Nanobody substitutions against a Streptomyces peptidase M16 domain protein

The target is a peptidase M16 C-terminal domain-containing protein from Streptomyces.

Target sequence, possibly one domain of the protein: MPDPTTRAKPLTRMNRWGTTVDLVRRPSHFCATASVPVASPDDVLSWLCLCECFAGGFSSPLMRAGRLTATLFRVHLALLPGMPGEGVLALAFTSSAASEPAALTSVRGALADIVAADGVTAPRWHSAALRLRTRLATTDRLPRRSPWHRSPYDTRLDPPAWAARNPPDPDSYRPPLAAFARELPEYHPAAEGGR

Starting nanobody, numbered sequentially along the chain: QLQLVESGGGLVQAGGSMRLSCAASGTDSPNAWGWHRQAPGKQRELVARIIFSVIFYDDSVKGRFTISRDNTKNTVYLQMNSLKVEDTAVYYCAAEILDLSRGGESDDYWGQGTQVTVSS

Here is the predicted structure of the unmutated complex.
Amino acid sequence: MPDPTTRAKPLTRMNRWGTTVDLVRRPSHFCATASVPVASPDDVLSWLCLCECFAGGFSSPLMRAGRLTATLFRVHLALLPGMPGEGVLALAFTSSAASEPAALTSVRGALADIVAADGVTAPRWHSAALRLRTRLATTDRLPRRSPWHRSPYDTRLDPPAWAARNPPDPDSYRPPLAAFARELPEYHPAAEGGR
Amino acid sequence: QLQLVESGGGLVQAGGSMRLSCAASGTDSPNAWGWHRQAPGKQRELVARIIFSVIFYDDSVKGRFTISRDNTKNTVYLQMNSLKVEDTAVYYCAAEILDLSRGGESDDYWGQGTQVTVSS
């Protein structure tokens, strides 16, 4: 009998990037967060494009991880504002209780692959910038605001043109993604419970 | 479509404590909150912020102020200890509904503010 669903208190572990993992016994959803430096408007745009690159498109590695588990769960990666000079990188997904071990294995594997890769290729970076342009245009048609509505990134009208001048730096994204991979629980497919 | 009501402000002696509350009414539940303050003649500044499980404090209040929330009441709190005269300000609650599926888009809501006065 599955445990009645009451969200367990989040487990908080601080490293130099402030990574946490929200472990919920049932239903199985997870939110890992890390503080990341945001020293300039370009850092915001870089993270927005990186989020599109890793989790924004159908072919992105985190979206593929969700499909490979046969549960078709969605994986979200987003940069949220924190304090001036800091942002919060948030990784979130939900699975069924039965699919939780496979979902965690798949997401950890995708994160490890991103970290190990030789960087983001120019075509993938350009494609992510195109998707970001579309997302920002759609957001501007709604009454809701971007979480970066007071950010200087609003002066950049064309993400693909910006991205062409601003290639991604793996040193900026590898540490928080590696921390996510390390802090997410490792599960065996036959295992039960919240790990 | 959210209304925020701050409470708990008032006059307190330096070294004292005070707890501010901010309750959200409406059908949506905020997943991020912030406390801001504006002293006379100064710009509004962010004092504390909670985003999901991540908490931030301005350096001037670290160790003295604690932000917390009660999701069952859609309420955020600011516990202020060891108050100083320079903490005197109007304190504003902000709430956000962040949509991670849309890259962290948010609707921002603000309270009307509550005065905190710290006397020597």
């Amino acid at each position: 009998m599955p445990d009645p669903t009451t969200r367990a208190k989040p487990l908080t572990r601080m490293n130099r990037w402030g990574t946490t993992v929200d472990l919920v016994r049932r239903p199985s959803h997870f939110c890992a967060t890390a503080s990341v430096p945001v020293a300039s408007p370009d850092d915001v745009l870089s993270w927005l494009c990186l989020c599109e690159c890793f989790a924004g498109g159908f072919s992105s590695p985190l979206m593929r991880a969700g499909r490979l588990t046969a549960t078709l769960f969605r994986v979200h990666l987003a940069l949220l504002p924190g304090m001036p000079g800091e942002g919060v990188l948030a990784l979130a997904f939900t699975s069924s209780a039965a699919s939780e071990p496979a979902a965690l294995t798949s997401v950890r594997g995708a994160l490890a692959d991103i970290v190990a890769a030789d960087g983001v290729t120019a075509p993938r970076w350009h494609s992510a910038a195109l998707r970001l342009r579309t997302r920002l245009a759609t957001t501007d048609r709604l009454p809701r605001r971007s979480p970066w509505h007071r950010s200087p990134y609003d002066t950049r009208l064309d993400p693909p043109a910006w991205a062409a001048r601003n290639p991604p730096d793996p040193d900026s994204y590898r540490p928080p993604l590696a921390a996510f991979a390390r802090e997410l629980p490792e599960y065996h497919p036959a295992a039960e419970g919240g790990r | 479509q959210l209304q925020l009501v701050e409470s708990g402000g008032g006059l307190v002696q330096a070294g004292g404590s005070m707890r501010l509350s901010c309750a959200a009414s409406g059908t949506d539940s905020p997943n991020a909150w912030g406390w801001h303050r504006q002293a006379p003649g100064k710009q509004r500044e962010l004092v504390a912020r909670i985003i999901f499980s991540v908490i931030f404090y301005d350096d001037s209040v670290k160790g003295r102020f604690t932000i917390s929330r009660d999701n069952t009441k859609n309420t955020v709190y600011l516990q202020m200890n060891s108050l100083k005269v320079e903490d005197t300000a109007v304190y504003y609650c902000a709430a956000e509904i962040l949509d991670l599926s849309r890259g962290g888009e948010s609707d921002d809501y603000w309270g009307q503010g509550t005065q905190v006065t710290v006397s020597s």

Every structure and every change in binding described here comes from computation, not from measurement.

Step 1. What happens if we change the binder's Arg49 to Tyr, in CDR2? Prediction: the variant is far inferior by the score, so the starting design remains the running best. Arg49 lies against target Pro81 and Gly82 and hydrogen-bonds to the Pro81 backbone. The variant has no reliable pose, but a rigid ring plausibly cannot reproduce a bond made by long, flexible arginine.

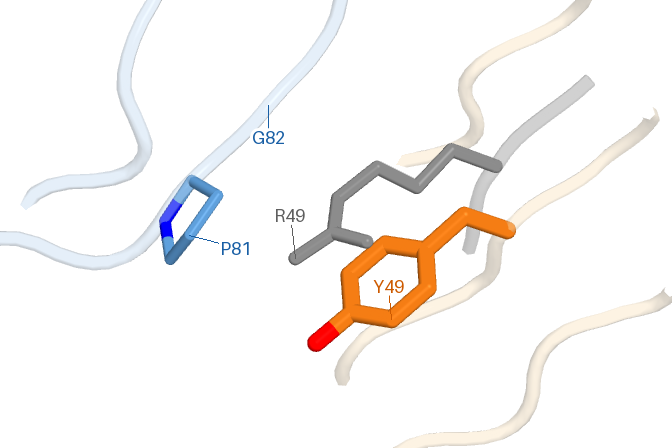
Arg49 to Tyr beside target Pro81 and Gly82, with the old side chain in gray, the new one in orange and target residues in blue. Here and below, any dashes link polar atoms that lie close in one sampled model; the text goes by what most predictions agree on, which may be fewer bonds.

Step 2. How does Arg102 to Leu, in CDR3, fare? Prediction: the effect is negative. Arg102 only grazes target Arg135 and Leu142, and the model cannot place the leucine variant with confidence, so the contacts do not explain the loss.

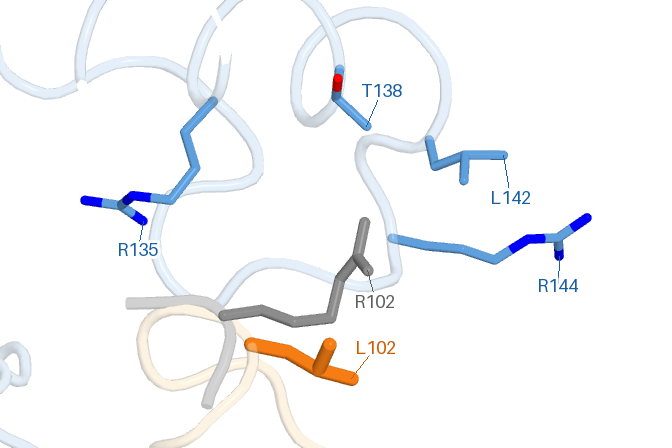
Arg102 to Leu, with target Arg135, Thr138, Leu142 and Arg144.

Step 3. Suppose we combine Arg49 to Phe in CDR2 with Gly103 to Met in CDR3? Prediction: this pair is far less likely to bind, by the model, and no dependable pose emerges. Phenylalanine's side chain cannot hydrogen-bond to the target's Pro81 backbone. Methionine adds bulk where glycine brushes target Ala78, Leu79, Arg135 and Pro147. Either change could be responsible.

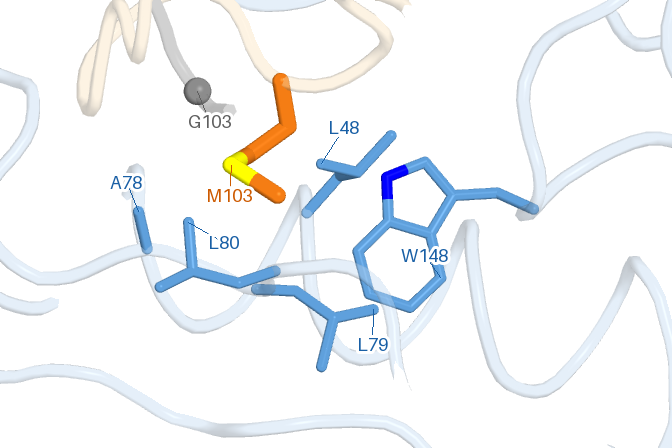
Gly103 to Met among target Leu48, Ala78, Leu79, Leu80 and Trp148.

Step 4. What about Phe56 to Tyr in CDR2, together with Glu105 to Asp in CDR3? Prediction: the combination is strongly deleterious. Phe56 rests on target Gly82, Met83, Glu86 and Val88, while Glu105 hydrogen-bonds to target Thr139. Tyrosine adds a hydroxyl to accommodate, and the shorter aspartate may fall short of the threonine. With the pose uncertain, we cannot separate the two.

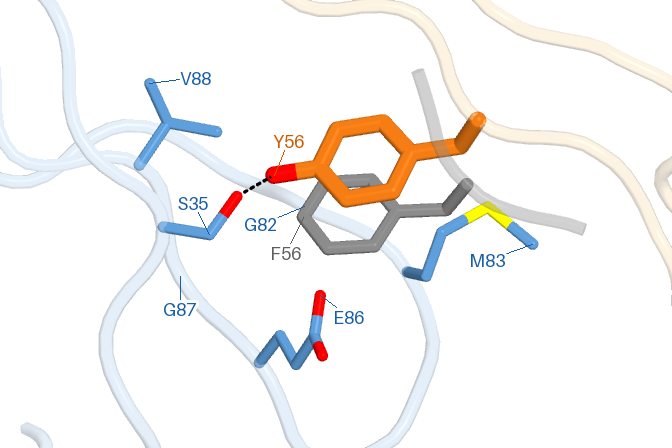
Phe56 to Tyr, with target Ser35, Gly82, Met83, Glu86, Gly87 and Val88.

Step 5. What do you expect from Phe56 to Trp with Leu98 to Asn in CDR3? Prediction: the effect is large and negative, and the binder's placement is unresolved. Tryptophan may crowd the patch around target Met83 and Val88. Asparagine puts a polar amide where Leu98 makes a hydrophobic contact with target Leu80, which could also be costly.

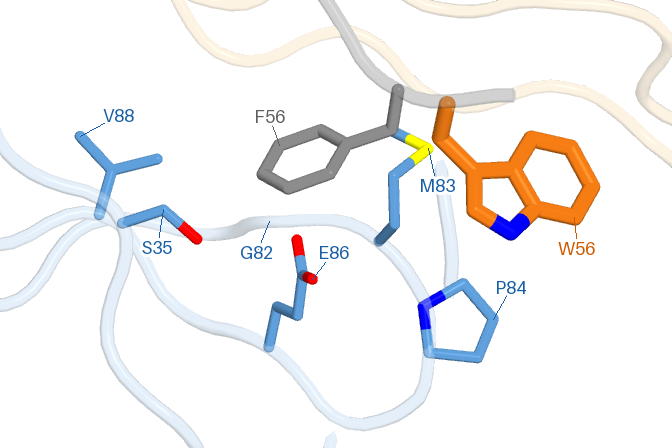
Phe56 to Trp near target Gly82, Met83, Pro84, Glu86 and Val88.

Step 6. And Phe56 to Asn, paired with Leu100 to Met in CDR3? Prediction: by the score, this is far inferior to the running best. Asparagine gives up the ring that covers target Met83 and Val88, while methionine replaces a branched side chain seated against target His76, Leu80 and Ala90. Two packing sites may suffer at once, though there is no trustworthy pose to check.

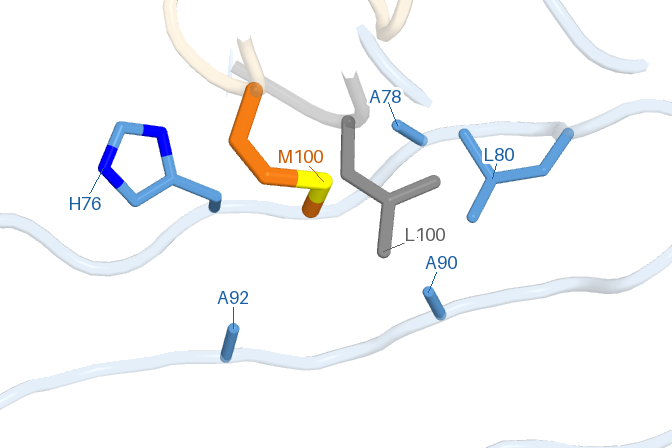
Leu100 to Met, with target His76, Ala78, Leu80, Ala90 and Ala92.

Step 7. Where does Arg49 to Thr leave us? Prediction: the substitution is damaging, and the model settles on no clear pose. Threonine can donate a hydrogen bond but is probably too short to reach the target's Pro81 backbone. Two rings and a small polar residue have now appeared here in poorer variants, suggesting that arginine's reach and bonding geometry matter.

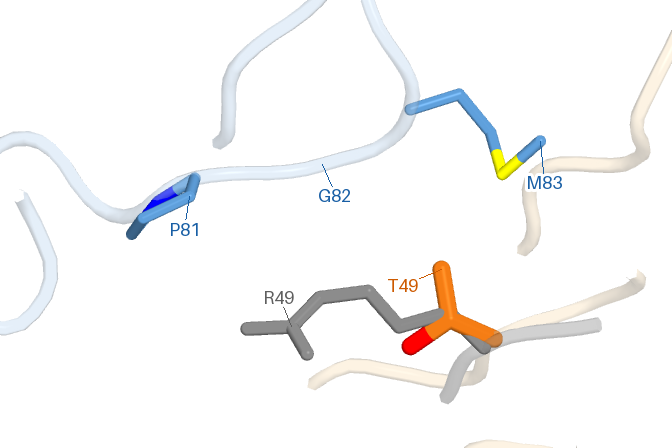
Arg49 to Thr beside target Pro81, Gly82 and Met83.

Step 8. What follows from Phe56 to His with Ser106 to Lys in CDR3? Prediction: the model finds binding much less likely and offers no firm pose. Histidine is a smaller, more polar partner for target Met83 and Val88. Ser106 bonds backbone to backbone with target Arg145, so lysine could bring like charges together. Neither explanation is isolated here.

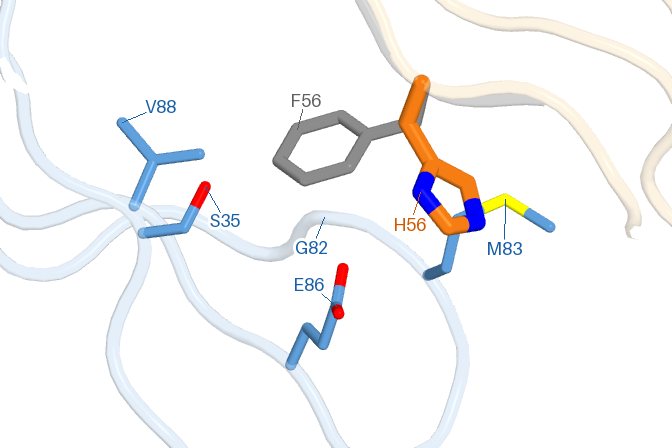
Phe56 to His, with the variant laid onto the earlier design's pose, near target Ser35, Gly82, Met83, Glu86 and Val88.

Step 9. How about Ser106 to Glu on its own? Prediction: it is deleterious. An acid near target Arg145 might seem attractive, but the existing hydrogen bond uses the backbone, which glutamate also has. The variant's pose is uncertain, and the contacts give no clear reason for the result.

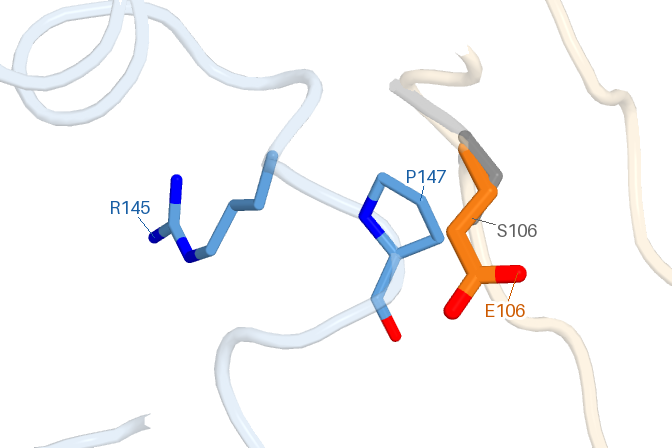
Ser106 to Glu, with target Arg145 and Pro147.

Step 10. What does Arg102 to Trp do? Prediction: the variant is inferior by the score, and the starting design is still the running best. Like leucine, tryptophan yields no reliable pose. Since Arg102 hardly meets target Arg135 and Leu142, its value may lie in the shape or solvation of CDR3, which the contacts cannot show.

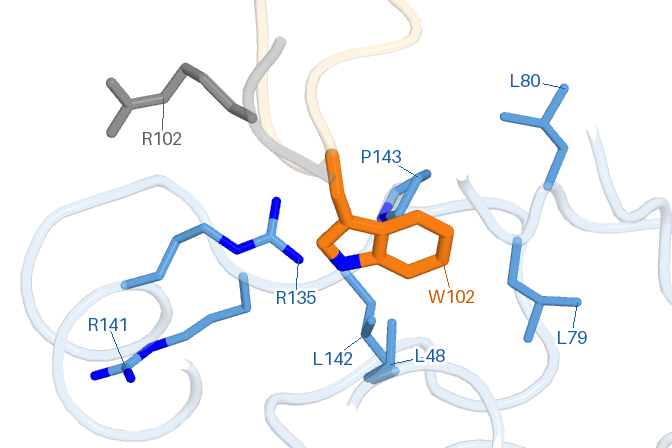
Arg102 to Trp among target Leu79, Leu80, Arg135, Arg141, Leu142 and Pro143.

Step 11. What if we change Leu98 to Tyr and Asp108 to Leu, both in CDR3? Prediction: the pair is strongly beneficial and becomes the running best. Tyr98 keeps the contact with target Leu80 and also reaches Pro147, in a target helix. Asp108 has no steady partner, whereas Leu108 lightly touches target Arg150. The pose shifts, bringing binder Ser101 against target His76. Binder Arg49 stops packing against target Pro81, binder Asp99 loses its salt bridge to target Arg144, and binder Glu105 its hydrogen bond to target Thr139. Aromatic rings sit well on proline, which may explain the gain, but neither substitution can be credited alone.

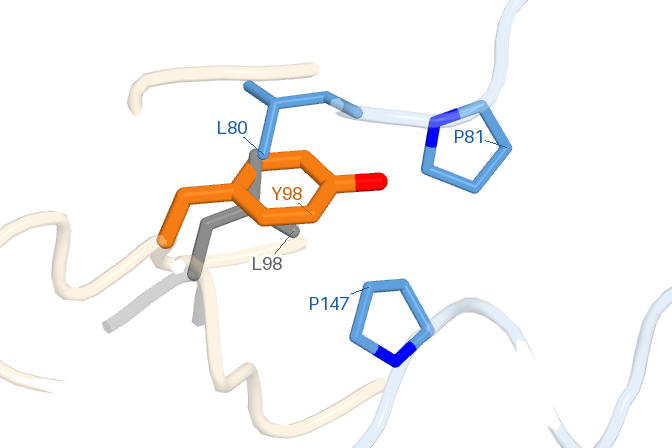
Leu98 to Tyr, with target Leu80, Pro81 and Pro147.

Step 12. On that design, what comes of Ile51 to Val in CDR2? Prediction: the effect is positive, and Val51 is carried forward in the running best. Both side chains lie against target Val88, but the pose shifts and binder Arg49 gains a hydrogen bond to the target's Gly82 backbone. Removing one carbon may let CDR2 settle more comfortably on the target's strands.

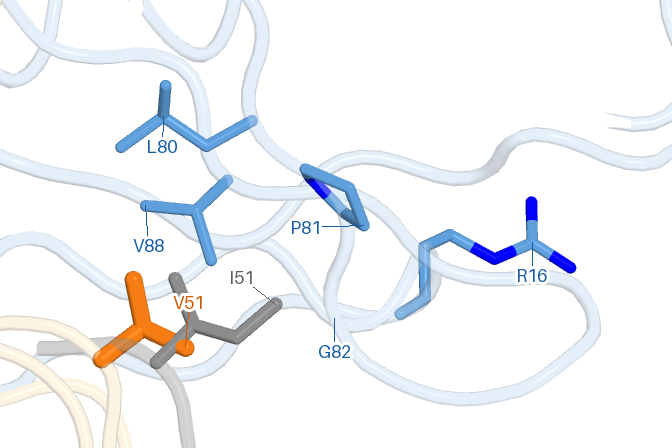
Ile51 to Val near target Arg16, Leu80, Pro81, Gly82 and Val88.

Step 13. How do Val54 to Ala in CDR2 and Ser101 to Asn in CDR3 fare together? Prediction: they are damaging and are not kept. Val54 touches target Thr33, Ala34, Ser35 and Val88, while alanine retains only Val88. Asn101 hydrogen-bonds to target His76, which serine simply rests against. As the pose moves, binder Ser53 loses its hydrogen bond to target Asp22, and binder Leu100 trades target Ala90 for His76. The lost packing may outweigh the new bond, although the pair leaves the cause open.

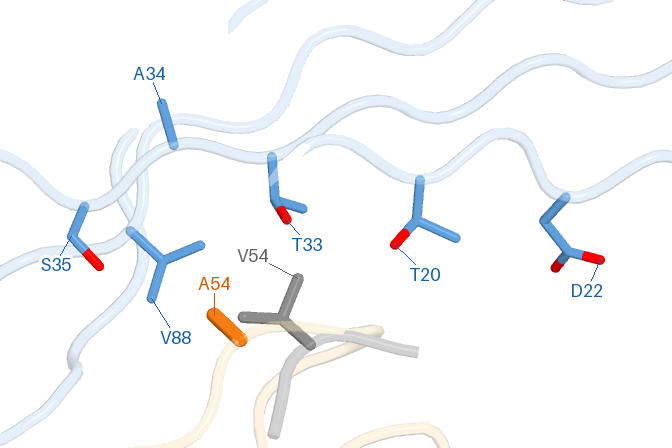
Val54 to Ala, with target Asp22, Thr33, Ala34, Ser35 and Val88.

Step 14. What would you expect of Phe52 to Val in CDR2? Prediction: it is neutral, and the running best keeps Phe52. The ring contacts target Cys31, Thr33 and Leu80, whereas valine, in a shifted pose, contacts only Thr33. Apparently those extra contacts contribute little, or the shift compensates for them.

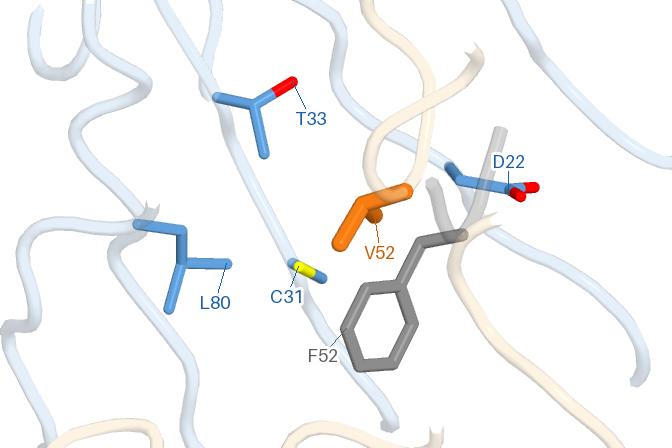
Phe52 to Val beside target Asp22, Cys31, Thr33 and Leu80.

Step 15. What about Ser29 to Asp in CDR1 with Phe56 to Tyr? Prediction: the pair is about level by the score and is not adopted. Neither residue at binder position 29 has a steady target contact. Tyr56 stays on target Gly82, Met83, Glu86 and Val88 and adds hydrogen bonds to target Ser35 and the Gly87 backbone. Meanwhile binder Ser53 loses its hold on target Asp22, so gains and losses may cancel.

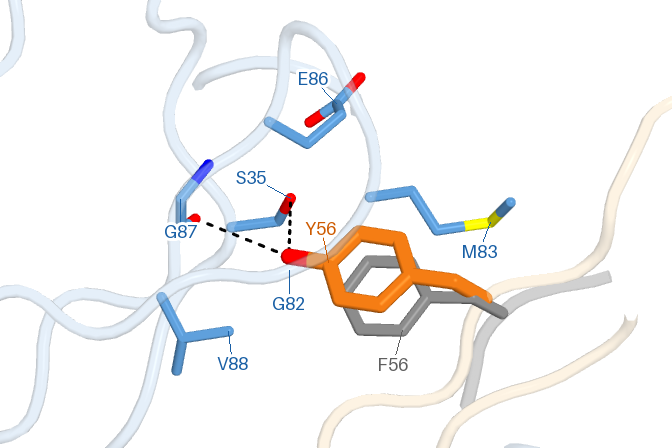
Phe56 to Tyr among target Ser35, Gly82, Met83, Glu86, Gly87 and Val88.

Step 16. And if Phe56 to Tyr comes with Ser106 to Gly? Prediction: the pair is tolerated, with no clear gain, and the running best stands. Tyr56 again bonds to target Ser35 and Gly87. Ser106 hydrogen-bonds to target Arg150, and glycine does so through its backbone, while binder Leu108 gains packing against that arginine. Tolerance of tyrosine here casts suspicion on Glu105 to Asp in step 4, though that step used a different parent design.

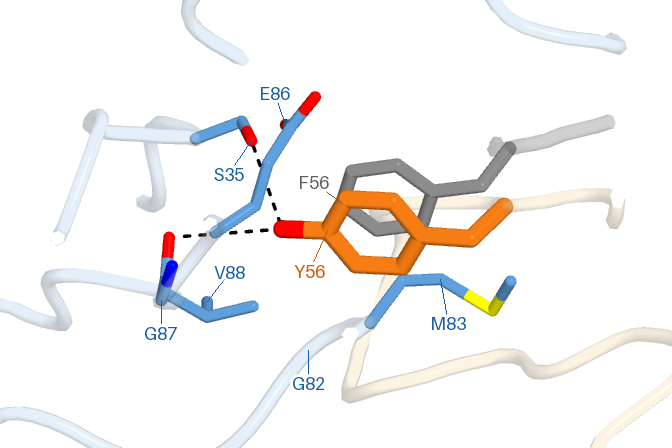
Phe56 to Tyr, shown with target Ser35, Met83, Glu86, Gly87 and Val88.

Step 17. What results from Tyr98 to His together with Ser106 to Asp? Prediction: the variant is less likely to bind, by the model, and is set aside. Tyr98 spans target Leu80, Pro81 and Pro147, but histidine keeps only Leu80. Asp106 loses the bond to target Arg150 and merely skims target Arg144, Arg145 and Ser146. The pose shifts, and binder Ser53 parts from target Asp22. Any of these losses could contribute.

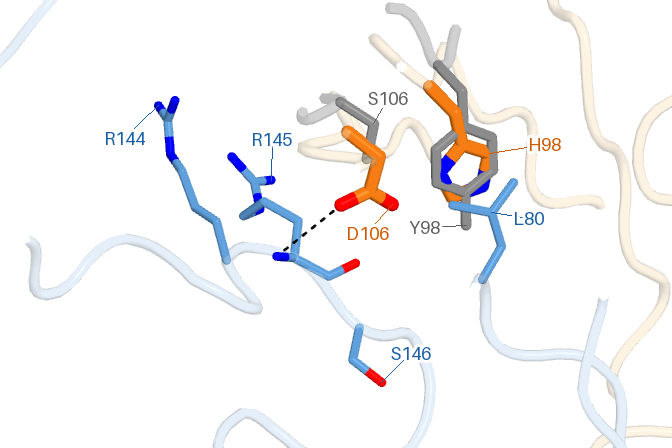
Tyr98 to His and Ser106 to Asp, with the old binder laid onto the new pose, near target Leu80, Arg144, Arg145 and Ser146.

Step 18. How does Ser101 to Thr compare? Prediction: the effect is neutral, and Ser101 stays. Both residues rest against target His76, so the added methyl group seems to find room without contributing much.

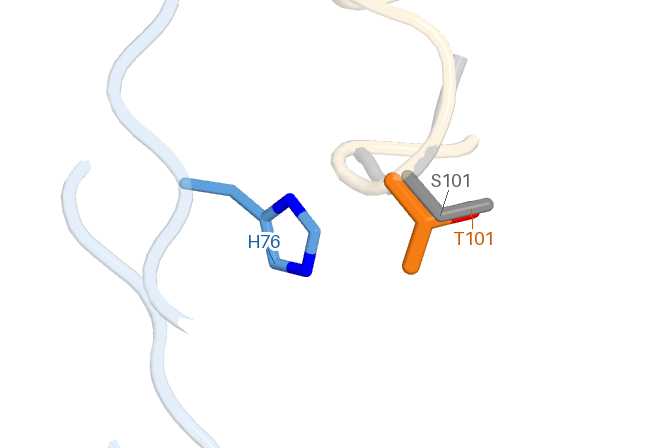
Ser101 to Thr beside target His76.

The best design overall is that of step 12, carrying Ile51 to Val, Leu98 to Tyr and Asp108 to Leu. It is far superior to the start by the score, and its interface is modelled with confidence.

Final sequence: QLQLVESGGGLVQAGGSMRLSCAASGTDSPNAWGWHRQAPGKQRELVARIVFSVIFYDDSVKGRFTISRDNTKNTVYLQMNSLKVEDTAVYYCAAEIYDLSRGGESDLYWGQGTQVTVSS

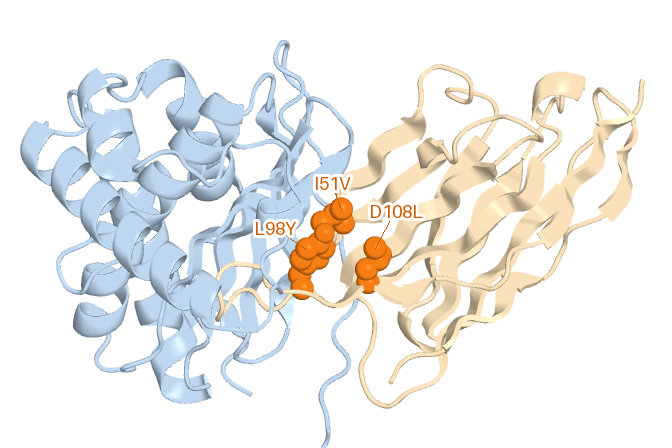
The whole final complex, with the target in pale blue, the binder in pale orange and the side chains that differ from the start as orange spheres.

What, then, does this target want from a binder? In CDR2, the predictions favor arginine at 49, bonding to the backbone of target Pro81 and Gly82, and a hydrophobic group around target Val88: valine at 51 and 54, and phenylalanine or tyrosine at 56. Binder Ser53 adds a hydrogen bond to target Asp22, while position 52 accepts either phenylalanine or valine.

In CDR3, they favor tyrosine at 98, bridging target Leu80, Pro81 and Pro147, together with leucine at 108. Binder Leu100 covers target Leu80, Ala90 and Ala92, and serine or threonine at 101 meets target His76. Polar residues answer the target's arginines: binder Glu96 and Asp107 form salt bridges with Arg150 and Arg145 respectively, and a small residue at binder position 106 hydrogen-bonds to Arg150.

The predictions argue against replacing binder Arg49, putting leucine or tryptophan at 102, or placing glutamate at 106. Other charges at 106, alanine at 54, asparagine or histidine at 56 or 98, and tryptophan at 56 also deserve caution, though each appears only alongside a second substitution.